# Editing a nanobody against a family 73 glycoside hydrolase

The target is a glycoside hydrolase family 73 protein from Thiolapillus sp., and the sequence used here may be one domain of it.

Target sequence: MQEPNYVEKKPEPKLSKPGNPEAFTSFMFIAFGSWLTREGFDPKIVIAQSALETGWGRHTPGHNLFGIKSYHEDHMGTKKLVTTEVVNDREVHALAEFSSPNSFDASVRAYIHLIKHTRRYRHIMELLKGLPATAENAEKYITAVHDAGYSTDPKYVIKAMGCYNRVSSIIDSMVN

Starting nanobody: EVQLVESGGGLVQAGGSLRLSCVASGIDISNIAMAWYRQPPGNERDWVATIYYNITMYADSVKGRFTVSRDNAKNTLYLQMNSLEPEDTATYYCWDYLGNIWGQGTLVTVSS

Predicted complex (target, then binder):
């Protein structure tokens, strides 16, 4: 007999004031900060990346906080997976769910999976293991992620660090 | 081994107040996100309030009437409910974001 560790799908806290950095940062930090920390991430970095992608929550189509796609189409209209490590039909269906999440929780889960469990990115977690959560180390992470192909925007690191500095200021005022 | 035990529910008239408690054991709640949810009869659980560090967030339906707080020395989460309405009738649960653990719930019934 398996005693269920029953966890109903919970409704997420709702984002108020889309486009407001304080509201967005507070929402992301309170909803996901503990989870991200447990997974080995600096929450300030992850929140900054989502702030950049969504305009501080102004635009979150399909609850996609990070713009992560499990597929892209080639010139013949054939969908291809964005990761080379997924090869069976069951994993293809799971990745399709991640790229069109039905909740912000699913979007954060997809980000964690992408960074921690794909070959392109998983070395980055080792790079920062045990290092303090400083702006300098945040820039190393964001640069490494960008170099690995996370974004085609040549100004990604500058933009994400701008969001990071704002996010860091907001969070520090809350936890200190 | 982690347990969350809610208490303080009961029958109250509309306009009244109640204070719910959630005593945690097996974890230190001071540095994790904790929340209150409620499940109205015959409905799904709804988010009510969350506290993490100095940050609190509230569902629109309770904002201004409910206050979430905690006493780290007692490892206890609170929900102060004021100006209660019949629509607040529900079983109230506390939630541990880190361990994804629910308490057993405490019933609040608001009569008109």
């Amino acid at each position: 007999m398996q005693e269920p560790n029953y966890v109903e799908k919970k409704p997420e806290p709702k984002l108020s004031k889309p486009g407001n950095p304080e509201a967005f940062t507070s929402f992301m930090f309170i909803a996901f900060g503990s989870w991200l920390t447990r997974e080995g991430f600096d929450p300030k970095i992850v929140i900054a990346q989502s702030a950049l992608e969504t305009g501080w929550g102004r635009h979150t189509p399909g609850h996609n906080l990070f713009g992560i796609k499990s597929y892209h189409e080639d010139h013949m209209g054939t969908k291809k997976l964005v990761t080379t490590e997924v090869v069976n039909d069951r994993e293809v269906h799971a990745l399709a769910e991640f790229s069109s999440p039905n909740s912000f929780d699913a979007s954060v889960r997809a980000y964690i999976h992408l960074i921690k469990h794909t070959r392109r990115y998983r070395h980055i977690m080792e790079l920062l293991k045990g290092l303090p959560a400083t702006a300098e180390n945040a820039e190393k992470y964001i640069t490494a992620v960008h170099d690995a192909g996370y974004s085609t925007d040549p100004k990604y690191v500058i933009k994400a660090m701008g969001c990071y500095n704002r996010v860091s200021s907001i969070i520090d005022s809350m936890v200190n | 081994e982690v347990q969350l035990v809610e208490s303080g529910g009961g029958l109250v008239q509309a306009g009244g107040s109640l204070r719910l408690s959630c005593v945690a054991s097996g974890i230190d709640i001071s540095n994790i996100a904790m929340a209150w949810y409620r499940q109205p009869p015959g409905n799904e659980r709804d988010w009510v309030a969350t506290i993490y560090y100095n940050i609190t967030m509230y569902a629109d339906s309770v904002k201004g009437r409910f206050t979430v707080s905690r006493d780290n020395a007692k490892n206890t989460l609170y929900l102060q409910m004021n100006s209660l309405e019949p629509e607040d009738t529900a079983t109230y649960y506390c939630w541990d974001y880190l361990g994804n653990i629910w308490g057993q719930g405490t019933l609040v019934t608001v009569s008109s």

The site centres on a target helix carrying F29, I30, A31, F32, S34, W35 and R38. Around it lie the loop residues E12 and P101 and the helical residues D105, M174 and V175.

Nothing here is measured: all structures and outcomes are computed predictions. Each mutant is compared with the best design so far, called the reference. Numbering runs sequentially along each chain and follows no antibody scheme.

## Y52V and G99S

Problem: What happens when the binder's CDR2 tyrosine becomes valine and its CDR3 glycine becomes serine?

Solution: Predicted binding is reduced, so the starting design remains the reference. Its Y52 lies against target F29, I30, G33 and S34, while G99 only grazes target R38. The mutant cannot be placed reliably. Valine may be too small to replace the ring, though either edit could be responsible.

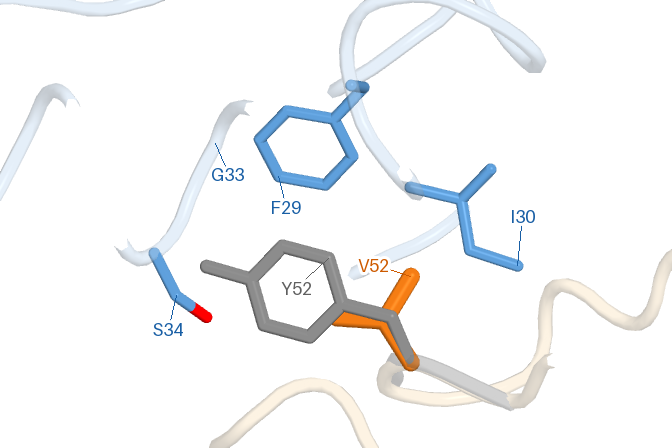
Y52V laid onto the earlier pose, with the old side chain gray, the new one orange and target F29, I30, G33 and S34 blue. In every panel, a dashed line is a polar contact in that particular model; the description keeps to bonds found in a majority of the models.

## G99E and N100R

Problem: How does CDR3 respond to a neighbouring glutamate and arginine?

Solution: Predicted affinity is higher, and this mutant becomes the reference. Both old residues hardly reached the target. Now E99 forms a salt bridge with target R38, and R100 forms another with target D105. R100 also rests on target F32 and W35 and hydrogen-bonds to the backbone of A31. Matching charges plausibly explain the gain, although the binder also shifts and neither edit is tested alone.

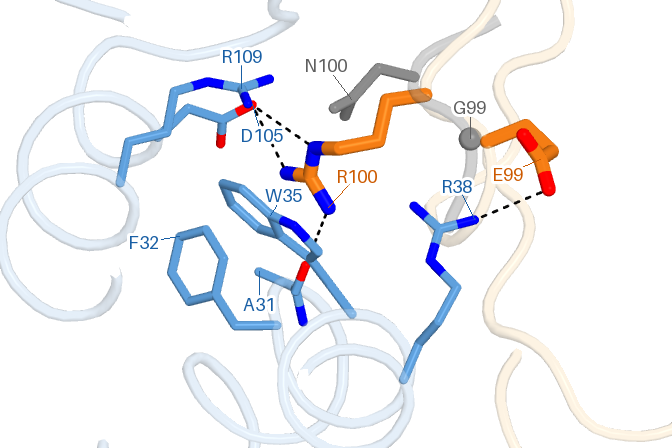
N100R and G99E near target F32, W35, R38 and D105, with the old binder laid onto the new pose.

## Y52R and Y97I

Problem: What if tyrosines in CDR2 and CDR3 become arginine and isoleucine?

Solution: The mutant is far inferior by the score and is dropped. In the reference, Y52 covers target F29 and I30, and Y97 meets target A31. Removing both rings probably weakens this nonpolar packing, but no dependable pose shows how.

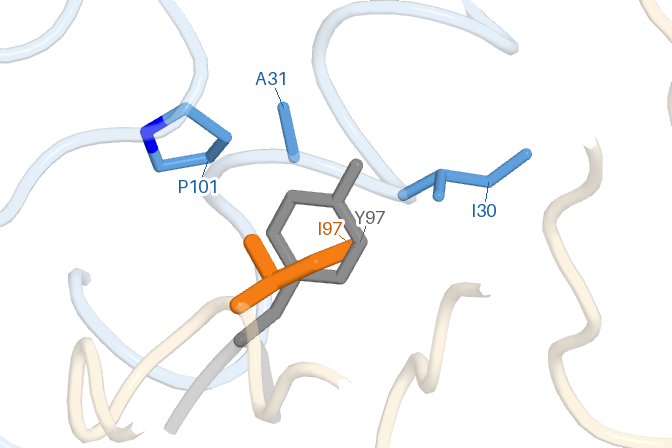
Y97I laid onto the earlier pose, near target I30, A31 and P101.

## N54P and R100M

Problem: What do proline in CDR2 and methionine in CDR3 bring?

Solution: The pair is predicted to be harmful, and the reference stands. P54 reaches target V175, whereas N54 had no stable partner. In the shifted pose, M100 keeps target W35 but loses F32, the A31 hydrogen bond and the D105 salt bridge. Methionine seems to replace only the nonpolar stem of arginine.

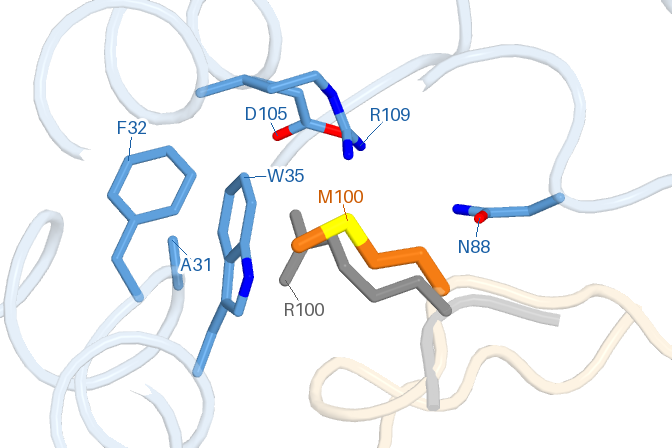
R100M beside target A31, F32, W35 and D105.

## Y52S and R100W

Problem: How does a small serine in CDR2 combine with a bulky tryptophan in CDR3?

Solution: Predicted affinity is much lower, and neither edit is kept. No trustworthy pose emerges. Serine offers little to cover target F29 and I30, and tryptophan has no charge to pair with target D105, so both edits may contribute.

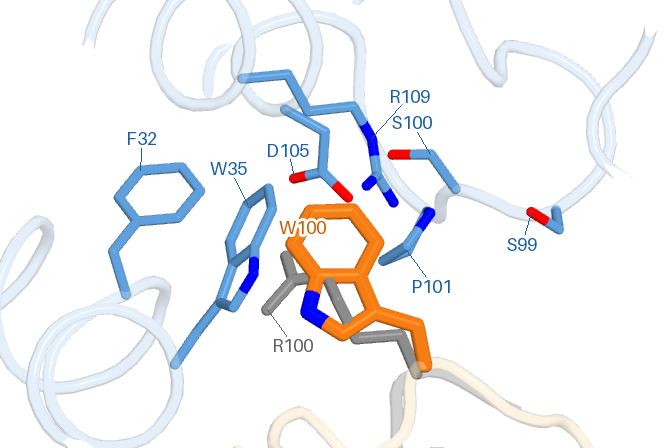
R100W laid onto the earlier pose, near target F32, W35, P101 and D105.

## I32L and R100A

Problem: What follows from leucine in CDR1 and alanine in CDR3?

Solution: Predicted binding is sharply reduced, so the reference holds. Binder I32 only brushes target S34, whereas alanine removes the side chain that reaches target F32, W35 and D105. That makes R100A the likelier cause, although the mutant's placement is too uncertain to tell.

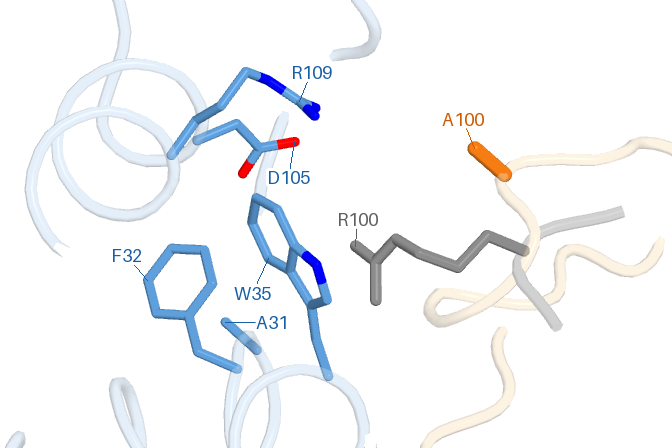
R100A beside target A31, F32, W35 and D105.

## I55M and R100F

Problem: How do methionine in CDR2 and phenylalanine in CDR3 fare?

Solution: This mutant is inferior by the score and is set aside. As the binder shifts, M55 keeps target M174 and adds I30. F100 lies against target N5 and W35 but lacks arginine's salt bridge and hydrogen bond. Extra packing apparently fails to repay those polar losses.

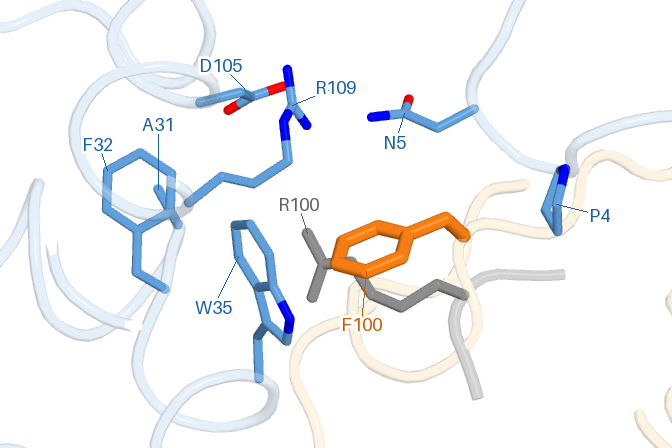
R100F among target N5, F32, W35 and D105.

## Y52E and E99M

Problem: What if CDR2 gains a glutamate while CDR3 trades one for methionine?

Solution: Together they are predicted to be very harmful, and both are discarded. Y52E puts a charge where a ring met target F29 and I30, and E99M removes the charge that paired with target R38. Either mismatch could explain why no reliable pose appears.

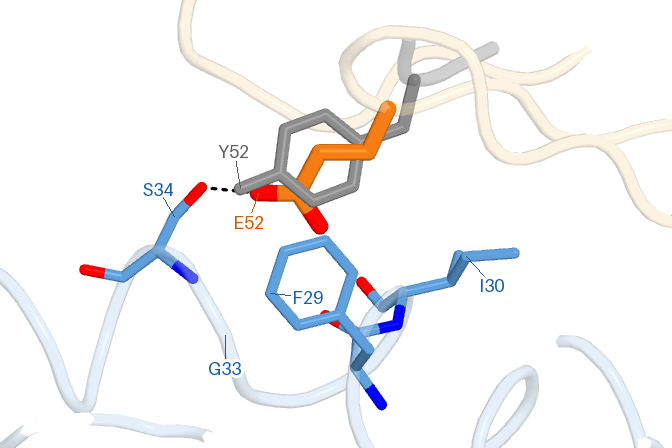
Y52E beside target F29, I30, G33 and S34.

## W95L and E99D

Problem: What comes of shrinking two CDR3 side chains, to leucine and aspartate?

Solution: Predicted affinity is far lower, and the reference is retained. Its W95 sits against target P101, a typical pairing of an aromatic ring with proline. Leucine loses that flat face, and aspartate may be too short to reach target R38. Without a credible pose, both ideas remain inferences.

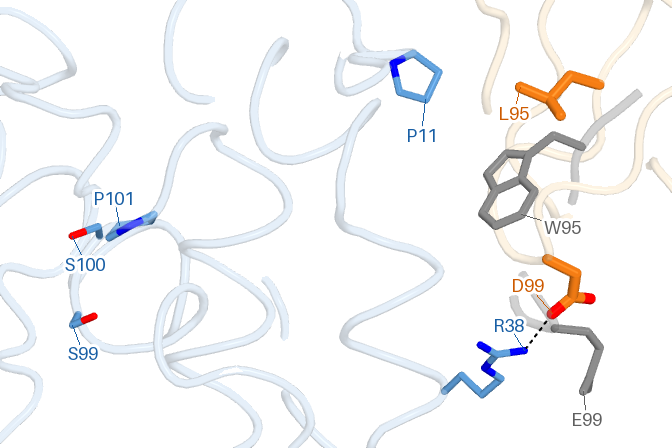
W95L and E99D near target R38, S100 and P101.

## Y52F and N54K

Problem: How does CDR2 take the loss of a hydroxyl and the addition of a lysine?

Solution: Predicted binding is essentially unchanged, so the reference stays. The pose moves, but F52 still covers target F29 and I30 and also reaches M174. K54, like the asparagine, finds no lasting partner. This suggests that the ring matters more than the hydroxyl at position 52.

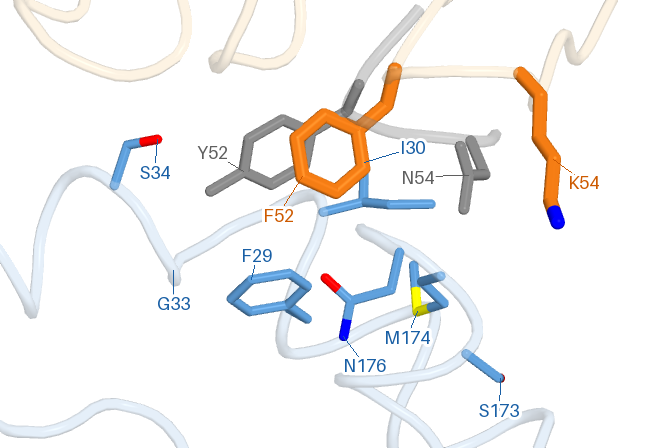
Y52F and N54K near target F29, I30 and M174.

## M57Y and L98A

Problem: What is the effect of tyrosine in CDR2 with alanine in CDR3?

Solution: Predicted binding is improved, and both edits enter the reference. Y57 keeps methionine's contact with target I30 and adds P13. A98 stays on target S34 but loses leucine's packing and backbone hydrogen bond with R38. In the adjusted pose, binder E99 packs against target R38, and the backbone of binder A33 hydrogen-bonds to target S34. The gain may come from the ring, the resettling or both.

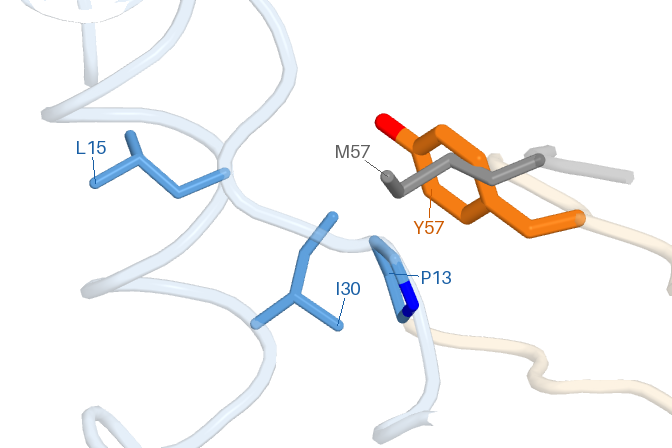
M57Y beside target P13, L15 and I30.

## Y52R and E99G

Problem: What happens with arginine in CDR2 and a return to glycine in CDR3?

Solution: By the score, the mutant is greatly inferior, and it is not kept. It has no reliable pose. The edits remove both the ring on target F29 and I30 and the charge facing target R38. The starting design docked with G99, so glycine alone may not explain this result.

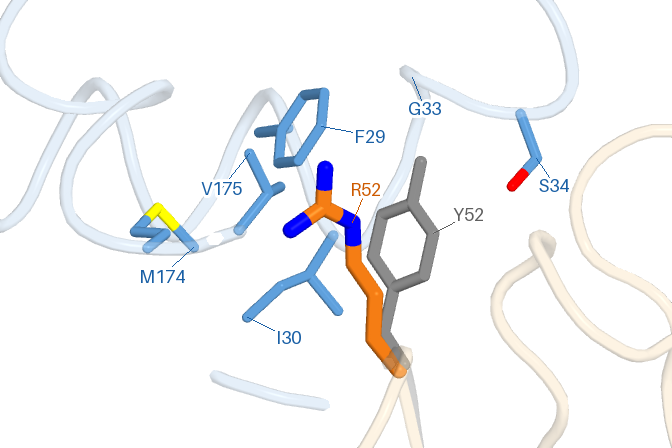
Y52R laid onto the earlier pose, near target F29, I30 and M174.

## T50L and Y97Q

Problem: Where do leucine in CDR2 and glutamine in CDR3 lead?

Solution: Predicted binding is greatly reduced, and the reference carries on. Its T50 skims target P13 and I30, while Y97 lies against target E12 and A31. Leucine might crowd the interface, and glutamine lacks the ring's broad surface, but the mutant cannot be positioned well enough to check.

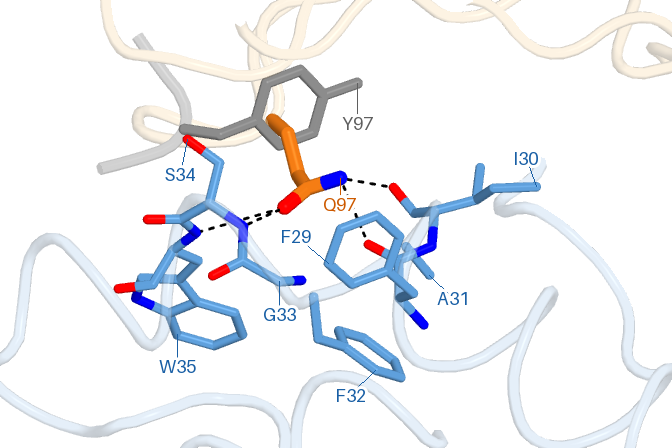
Y97Q beside target I30, A31 and S34.

## Y53A and Y57R

Problem: What if two CDR2 tyrosines give way to alanine and arginine?

Solution: The mutant is superior by the score and becomes the reference. A53 gives up tyrosine's contacts with target F29 and V175, and R57 keeps target I30 but loses P13. These contacts do not explain the gain, though the result suggests that neither ring is essential.

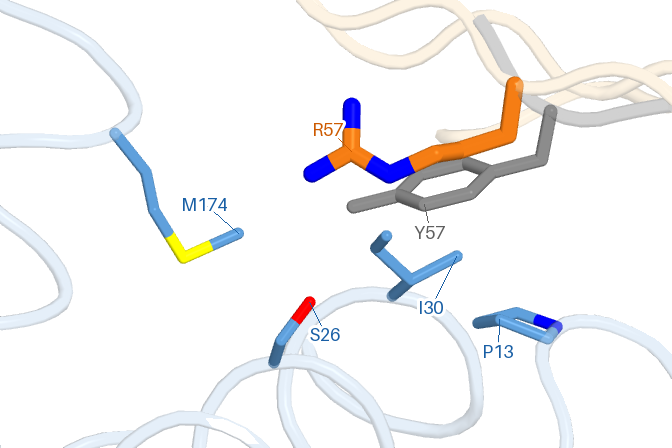
Y57R among target P13, S26, I30 and M174.

## A33V and Y97F

Problem: How do valine in CDR1 and phenylalanine in CDR3 compare with the reference?

Solution: Predicted affinity is much lower, so neither is adopted. The binder shifts, and V33 meets target I30 but loses alanine's backbone hydrogen bond to S34. F97 touches target P13 and A31, without tyrosine's packing on I30 or its hydrogen bonds to the side chain and backbone of E12. The lost hydrogen bonds are a plausible cause, with each edit's share unknown.

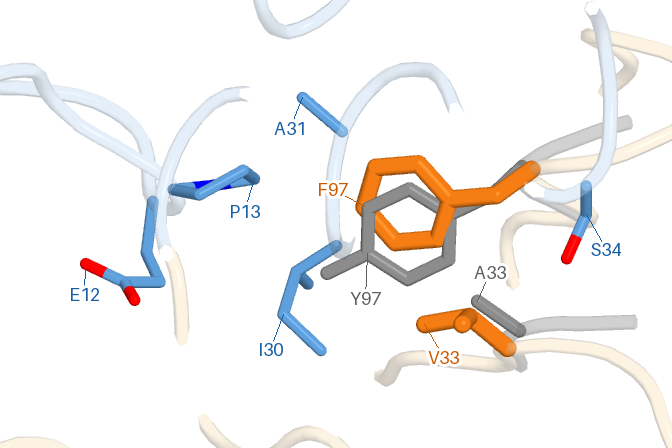
Y97F and A33V near target E12, P13, I30, A31 and S34.

## Y52R and E99Q

Problem: What does arginine in CDR2 do alongside glutamine in CDR3?

Solution: The combination is predicted to be strongly harmful, and the reference remains. No convincing pose is found. Glutamine matches glutamate's size but cannot form a salt bridge with target R38, and arginine probably suits target F29 and I30 less well than tyrosine does.

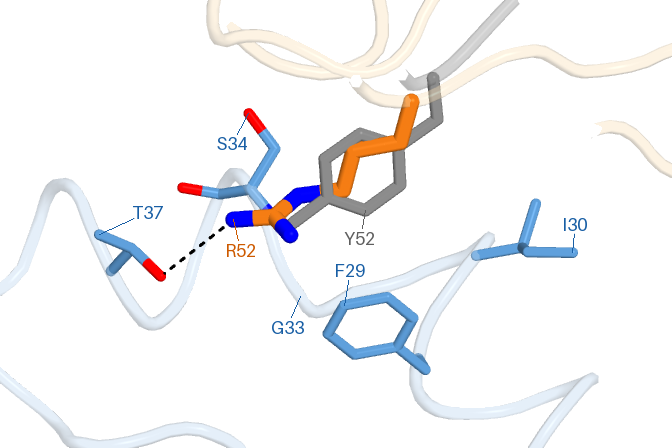
Y52R beside target F29, I30, G33 and S34.

## The resulting design

The best design is the one reached with Y53A and Y57R. Relative to the start, it carries Y53A, M57R, L98A, G99E and N100R. It is far superior by the score, and its interface is predicted with confidence.

Final sequence: EVQLVESGGGLVQAGGSLRLSCVASGIDISNIAMAWYRQPPGNERDWVATIYANITRYADSVKGRFTVSRDNAKNTLYLQMNSLEPEDTATYYCWDYAERIWGQGTLVTVSS

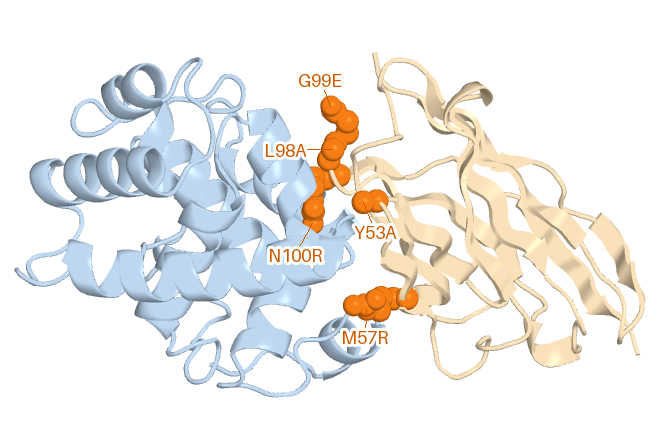
The whole final complex, with the target pale blue, the binder pale orange and side chains that differ from the start as orange spheres.

## What this target wants from a binder

The predictions favor complementary charges in CDR3: glutamate at 99 for target R38, and arginine at 100 to lie across target F32 and W35 and reach D105. They also favor an aromatic ring at binder position 52 over target F29 and I30, tryptophan at 95 against target P101, and tyrosine at 97, which both packs on the helix and hydrogen-bonds to target E12.

Alanine suits binder positions 33 and 98, whose backbones hydrogen-bond to target S34 and R38 in the final model. Positions 53 and 57 appear more permissive.

Because the edits came in pairs, these preferences for single positions are inferences. With that caution, the predictions argue against neutralizing 99 or 100, shortening the acid at 99, or removing the ring at 52, 95 or 97. They also disfavor even modest swaps that cost the hydrogen bonds at 33 and 97.